A nanobody against a Galbibacter lipocalin family protein

The surface that the binder covers is mostly β-strand, with adjoining loops, and mixes hydrophobic side chains with polar and acidic ones. The target is a lipocalin family protein from Galbibacter, possibly a single domain of it, and the binder is a 119-residue nanobody (VHH). Every structure and outcome here is computed, and none is measured.

Target sequence: MKRFLFFSLLTLFITFTSCSNDDDGYTPYNQRLIGQWFLTGVTQNGMLTAPDECTSQTYLNFVNLEDVITQSYGKDMNDVCNSTAAEAFKYAVSENLQLVLFDDEEAFNIFDIIDLTGNELTIEDSGNGIQLVFQK

Starting binder: EVQLVESGGGLVQPGGSLRLSCAASGFTLSRSNLSWVRQAPGKGLEWVSYISSFFFLTNYADSVKGRFTISRDNSKNTLYLQMNSLRAEDTASYYCARWDSAKLYFDVWGQGTLVTVSS

Structure prediction before any mutation:
Amino acid sequence: MKRFLFFSLLTLFITFTSCSNDDDGYTPYNQRLIGQWFLTGVTQNGMLTAPDECTSQTYLNFVNLEDVITQSYGKDMNDVCNSTAAEAFKYAVSENLQLVLFDDEEAFNIFDIIDLTGNELTIEDSGNGIQLVFQK
Amino acid sequence: EVQLVESGGGLVQPGGSLRLSCAASGFTLSRSNLSWVRQAPGKGLEWVSYISSFFFLTNYADSVKGRFTISRDNSKNTLYLQMNSLRAEDTASYYCARWDSAKLYFDVWGQGTLVTVSS
């Protein structure tokens, strides 16, 4: 079988391999997500708010096809800029275009991917309808 | 064992303030999505406030915006609700609850703490 088909497969492989069998909805999104994305907007109850200079340091860094690092920044009650530790998760994009963050301890957060361009990511927290806008 | 335990409820006069606590055990609070939910006597559940595990996101019901503040202290694994300018309409049992984003429901509840706002 394989010895008889490799001539046909080589011809189709040159024209065909770029087209179909290694590509599903998950792989293109993971590749497009790679990079560091900073928070630039939050939409709550239909109102878009730009983060201040502290909060705008909040990021998602999709390091590779499986790993994401995130760190959140915000002002405390004394108006001092603080952050979480940088924290690593595994991530996946579901066939329903959900960004899922998880680790070995079953910490799940699920966001709907509302929009993804070359430089802008909009996700929505499934439970509360808050949209987050990130930019590369 | 996964638990949430509320405390800090009591009797308070209108215009007063009260701080509720919700101690978490058996899971890491800073990695969880959490809400305060209340139930007035003879009424259904009303969502009050939310704090996300990520991005310092908070949200509030319109009825409490500007008066209530949700926060957490990760070193104590404890969630708080600071309630200011209390009104009679805030009288309720207050529950903290953990949101399960995968299953889209609250999977862990505390037993509740009663807040009574009365002259």

Numbering is sequential along each chain, rather than by an antibody scheme. Substitutions are always in the binder. Each variant is built on and compared with the current lead, which is initially the starting binder.

F55H replaces a CDR2 phenylalanine that lies against target T58, L60, F111, L132 and F134 and hydrogen-bonds through the backbone to target S72. If it is made, predicted binding is poorer. No reliable pose emerges, but a polar imidazole probably suits this hydrophobic patch badly.

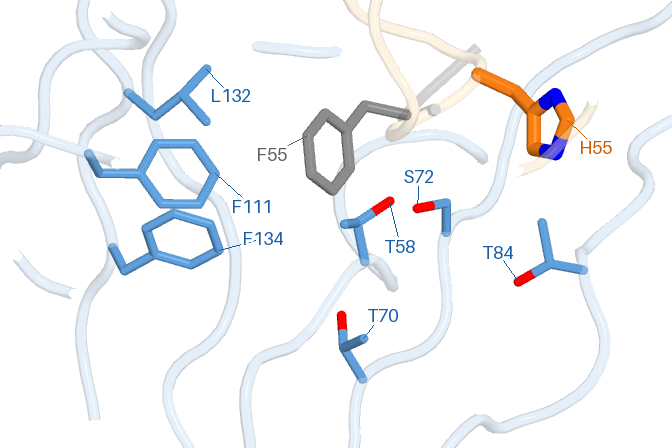
F55H beside target L60, F111, L132 and F134, with the old side chain gray, the new one orange and target residues blue. These views use one predicted model apiece and draw its polar contacts as dashes; the description keeps to bonds found in a majority of the models.

S101P+K103Y+L104K alters CDR3, where S101 grazes target F108, N109 and I110, K103 has no steady partner, and L104 rests on target S126. Should the binder carry these, its predicted affinity rises, and this becomes the current lead. P101 settles on target I110, and K104 adds a salt bridge to target D112 while keeping S126. Y103 finds no lasting contact, and binder S52 gains a hydrogen bond to target D125. The charge pair is a plausible contributor, though no substitution is tested alone.

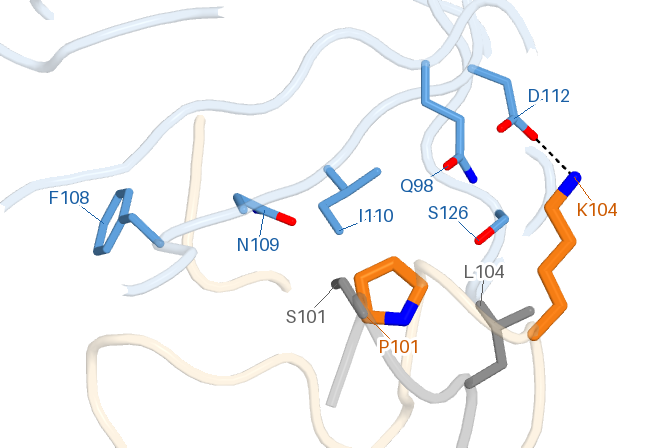
S101P and L104K with target I110, D112 and S126.

R31F+S52T changes CDR1's R31, which forms a salt bridge with target D103 and leans on F108, and CDR2's S52, hydrogen-bonded to target D125. Given this pair, the variant is expected to fall far short of the current lead. F31 touches target F89, D103 and A107 but cannot pair charges. T52 loses the hydrogen bond, and binder Y50 also lets go of target D125. Weaker engagement of both aspartates may explain the drop.

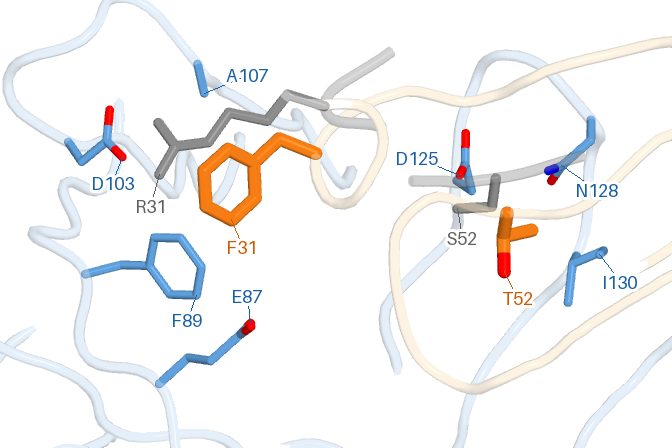
R31F and S52T with target F89, D103 and D125.

F55L+N59D exchanges the phenylalanine in the hydrophobic patch and a CDR2 asparagine lying against target Q44, N128 and I130. If both are made, binding is likely to be comparable, and the current lead stays. L55 reaches only target T58, S72 and L132, and D59 makes glancing contacts. Leucine may preserve enough nonpolar character where histidine does not.

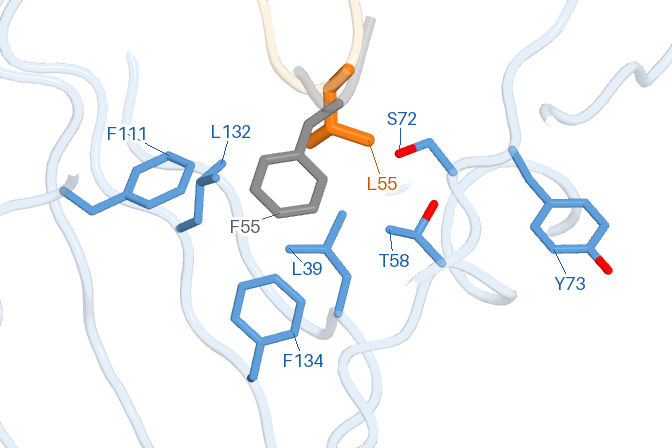
F55L with target T58, S72, F111 and L132.

R31Y+F56P+N59G replaces the arginine paired with target D103, the asparagine beside target Q44, and CDR2's F56, which covers target S72, Y73, G74 and T84. Should the binder carry all three, its predicted affinity falls sharply. The model gives no dependable pose. Lost charge, lost aromatic surface or a loop disturbed by proline and glycine could each be responsible.

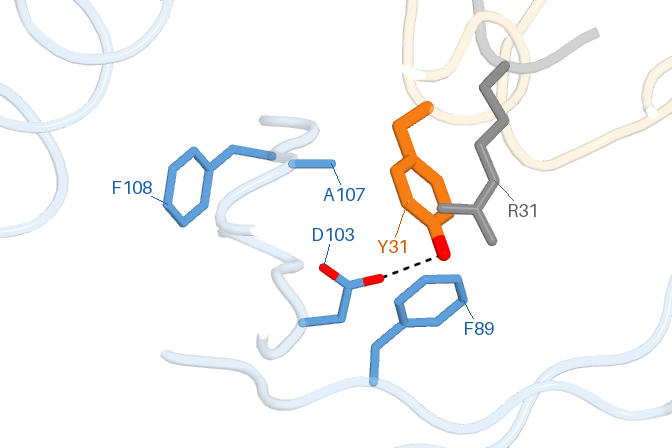
R31Y with target F89, D103, A107 and F108.

F56V+W99E+K104W changes F56 on the same strand surface, CDR3's W99, which hydrogen-bonds to target S126 and lies on S126 and G127, and the lysine paired with target D112. Given these, the variant is expected to bind far less well than the current lead. It cannot be placed with confidence. Removing two aromatics and shifting the charge toward negative probably both count against it on this acidic target.

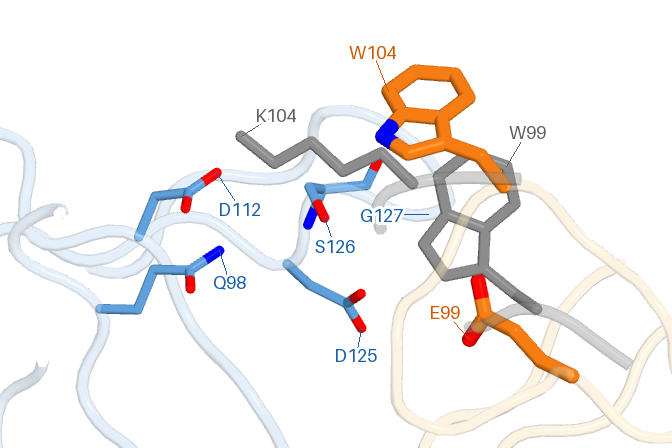
K104W and W99E with target D112, S126 and G127.

Y50R+F56L pairs another change at F56 with one at CDR2's Y50, which hydrogen-bonds to target D125 and contacts G127 and N128. If these are made, binding is likely to be poorer. L56 keeps most of the old contacts, but R50 retains only target N128 and forms no salt bridge with D125. Binder S52 and W99 lose their hydrogen bonds too, suggesting that the tyrosine helps seat its neighbors on this target loop.

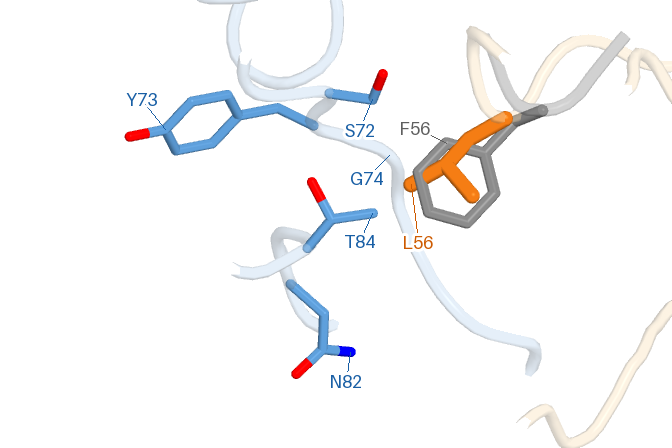
F56L with target S72, Y73, G74 and T84.

L57F+T58N+W99L replaces CDR2's L57, which sits on target I130 and L132, binder T58, which only brushes target I130, and the tryptophan on target S126 and G127. Should the binder carry them, its predicted affinity falls. F57 reaches target L39, V42, T55 and L132, while N58 stays peripheral. L99 has no steady partner, and the salt bridge to target D112 disappears. A looser CDR3 may outweigh the phenylalanine's wider reach.

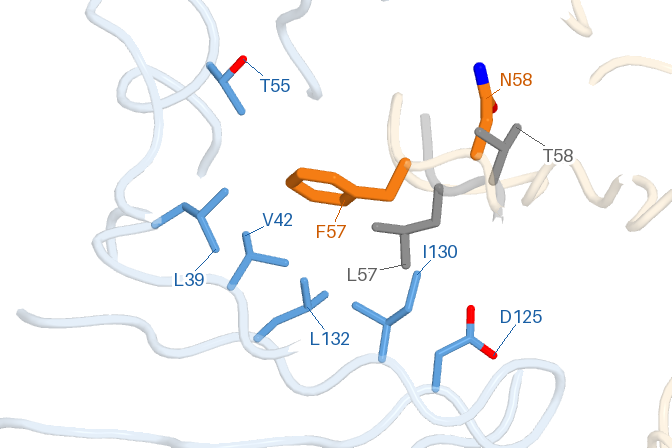
L57F and T58N with target L39, V42, T55 and L132.

T58D alone changes the binder threonine that skims target I130. Given this substitution, the variant is expected to equal the current lead, which is retained. D58 only grazes target Q44 and I130, so its charge probably lies too far out to matter.

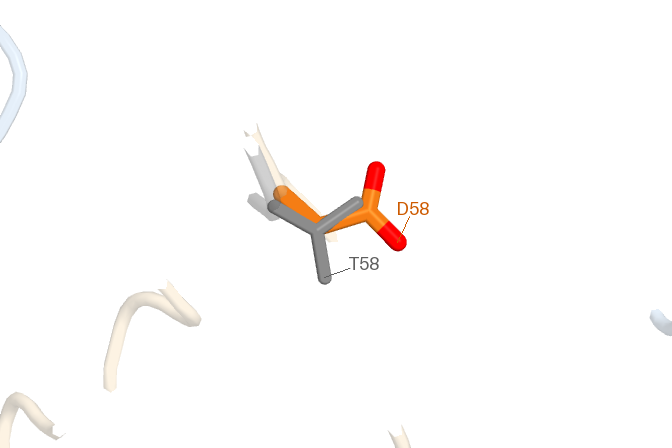
T58D, with no target residue near enough to be drawn.

F54L+A102F replaces CDR2's F54, which contacts target T70, F89, L101, F108 and F111, and CDR3's A102, which scarcely reaches target Q98 and I110. If both are made, binding is likely to be better, and this becomes the current lead. L54 keeps only target F108 and F111, but F102 spreads across target V100, A107, F108, N109 and I110. The ring plausibly buries strand surface that alanine leaves uncovered, although the two effects are not separated.

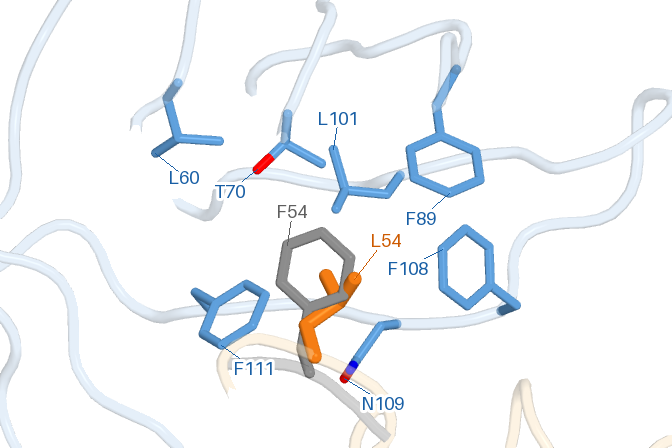
F54L with target T70, F89, L101, F108 and F111.

S52H+F102S changes S52, now only lightly touching target D125, and the phenylalanine spanning target A107 to I110. Should the binder carry this pair, its predicted affinity drops. H52 gains packing against target F111 and D125, but S102 merely brushes target I110, and binder N33 loses its hydrogen bond to target N109. Uncovering the strand is a likely cost.

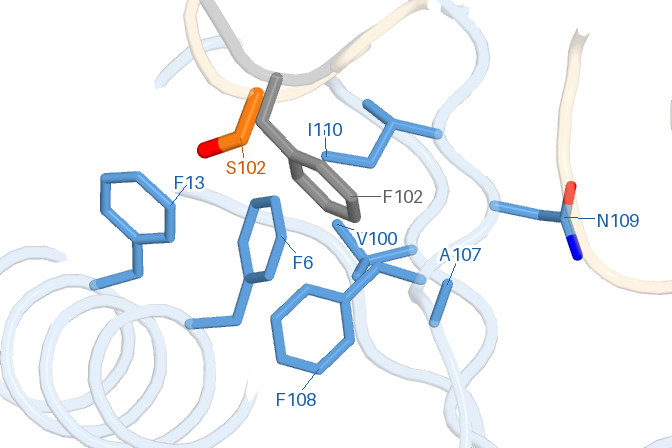
F102S with target V100, A107, F108, N109 and I110.

N59L+W99N replaces N59, now hydrogen-bonded to target Q44, and the tryptophan bonded to target S126. Given these, the variant is expected to fall short of the current lead. L59 contacts target Q44, N128 and I130 without the hydrogen bond, N99 holds nothing steadily, and the pose shifts. Asparagine, like leucine, seems too small to do the indole's job.

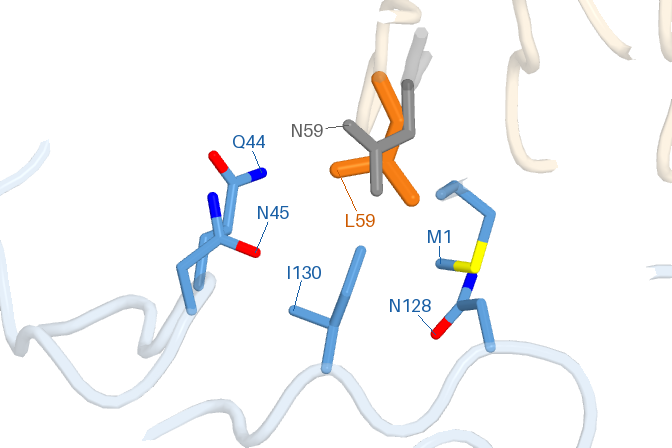
N59L with target Q44, N128 and I130.

N33L+F102Y changes CDR1's hydrogen-bond partner for target N109 and the ring lying across target A107 to I110. If these are made, predicted binding is poorer. L33 cannot form that bond, and Y102 keeps only target I110. The missing amide, the added hydroxyl or both may unsettle the fit along this strand.

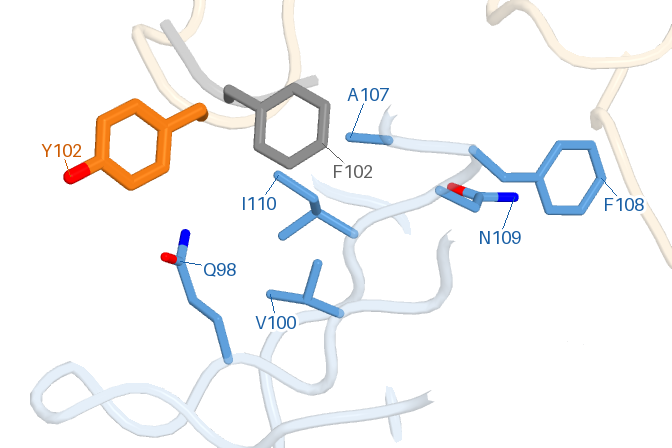
F102Y with target A107, F108, N109 and I110.

K104R+F106Y replaces the lysine that meets target D112 and S126, and a CDR3 phenylalanine with no steady target contact. Should the binder carry both, its predicted affinity rises, making it the current lead. R104 keeps the lysine's partners, Y106 grazes target G127, and binder S52 regains its hydrogen bond to target D125. Arginine may hold the carboxylate better, but such similar contacts leave the gain largely unexplained.

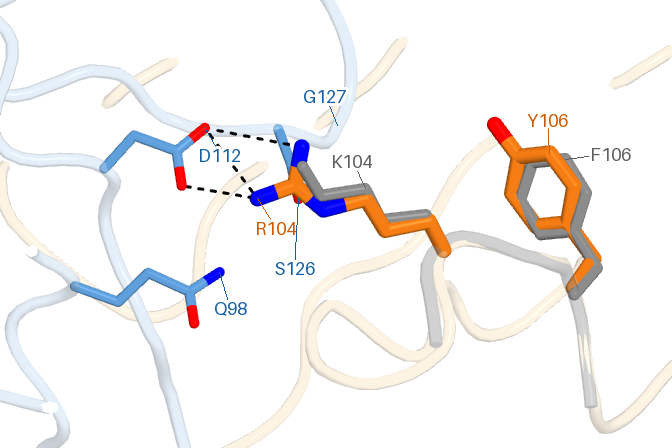
K104R and F106Y with target D112, S126 and G127.

S52Y+L54I+R104D changes the serine bonded to target D125, the leucine on target F108 and F111, and the arginine paired with target D112. Given these, the variant is expected to trail the current lead by a wide margin. Y52 hydrogen-bonds to target N109 and D125, but binder Y50 loses D125, and I54 contacts target F89 in place of the leucine's partners. D104 gives up the salt bridge and is probably repelled by target D112.

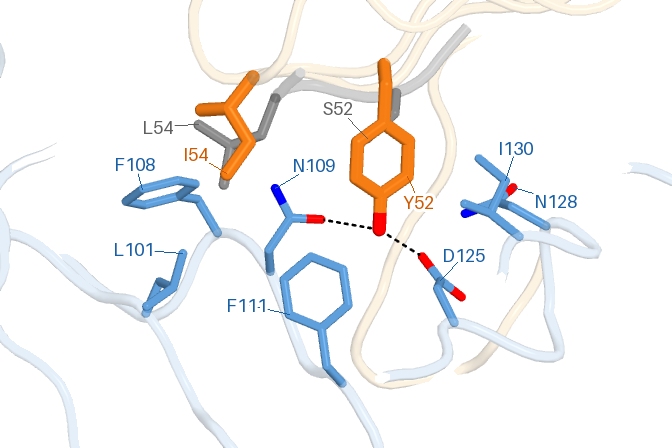
S52Y and L54I with target N109, F111 and D125.

T58A+W99N replaces binder T58, which now makes a backbone hydrogen bond to target Q44, and the tryptophan on target S126 and G127. If both are made, binding is likely to be much poorer. A58 makes only faint contacts and N99 no steady ones. The pose shifts, and hydrogen bonds from binder N33 and S52 are lost. Since position 58 tolerates aspartate, the missing tryptophan is the likelier cause.

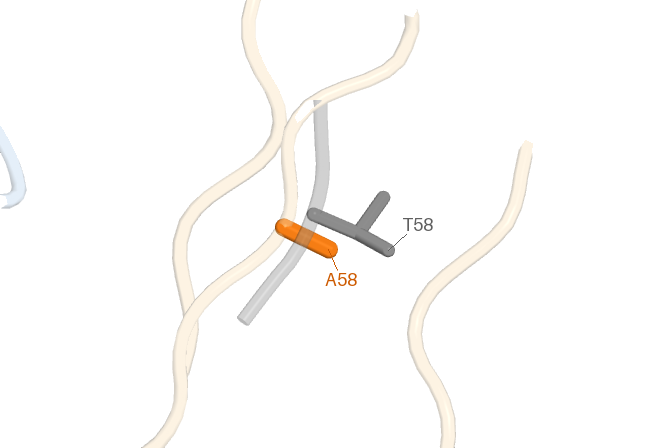
T58A, with no target residue within drawing range.

S52P alone replaces the serine hydrogen-bonded to target D125. Should the binder carry it, its predicted affinity rises, and it becomes the current lead. P52 hardly touches D125, and binder T58 loses its bond to target Q44. Binder F55 now reaches target I123, L57 reaches target V42, and P101 reaches target N109. Proline may hold CDR2 in a shape that seats its hydrophobic residues better.

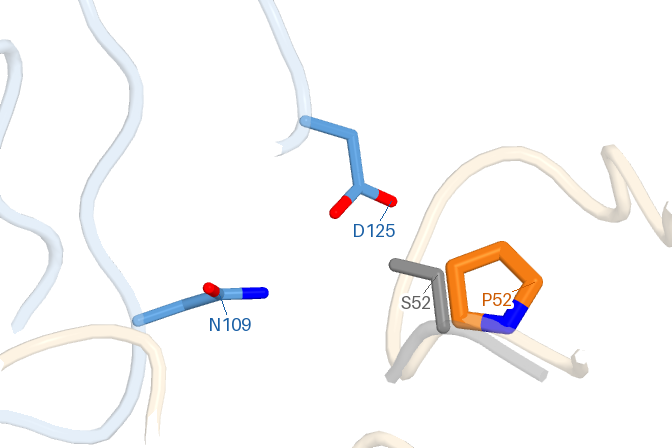
S52P with target N109 and D125.

The best design overall carries S52P+F54L+S101P+A102F+K103Y+L104R+F106Y. It is predicted to bind far better than the starting binder, with a confidently modelled interface.

Final binder: EVQLVESGGGLVQPGGSLRLSCAASGFTLSRSNLSWVRQAPGKGLEWVSYIPSLFFLTNYADSVKGRFTISRDNSKNTLYLQMNSLRAEDTASYYCARWDPFYRYYDVWGQGTLVTVSS

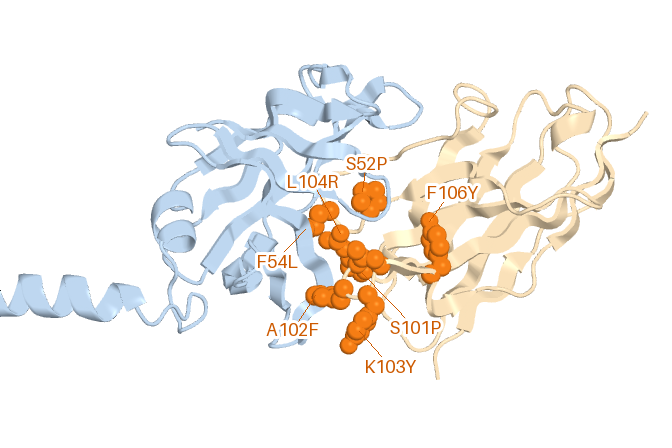
The final complex, with the target pale blue, the binder pale orange and side chains that differ from the start as orange spheres.

The predictions favor a hydrophobic CDR2 at binder positions 54 to 57, with F55 in the patch formed by target L60, F111, I123, L132 and F134, and proline at 52 ahead of it. In CDR3, they favor P101 and F102 along target A107 to I110. Around these, they favor positive charges, with R31 facing target E87 and D103 and R104 facing target D112. The target loop from D125 to N128 is best served by the large, hydrogen-bonding aromatics Y50 and W99, while binder N33 and S53 bond to target N109 and binder N59 to target Q44.

The predictions disfavor histidine at binder position 55. They also argue against replacing R31, N33, Y50, W99 or F102, or losing the positive charge at 104, although that evidence comes from combined substitutions. Extra contacts at one position do not assure better predicted binding when these anchors are lost.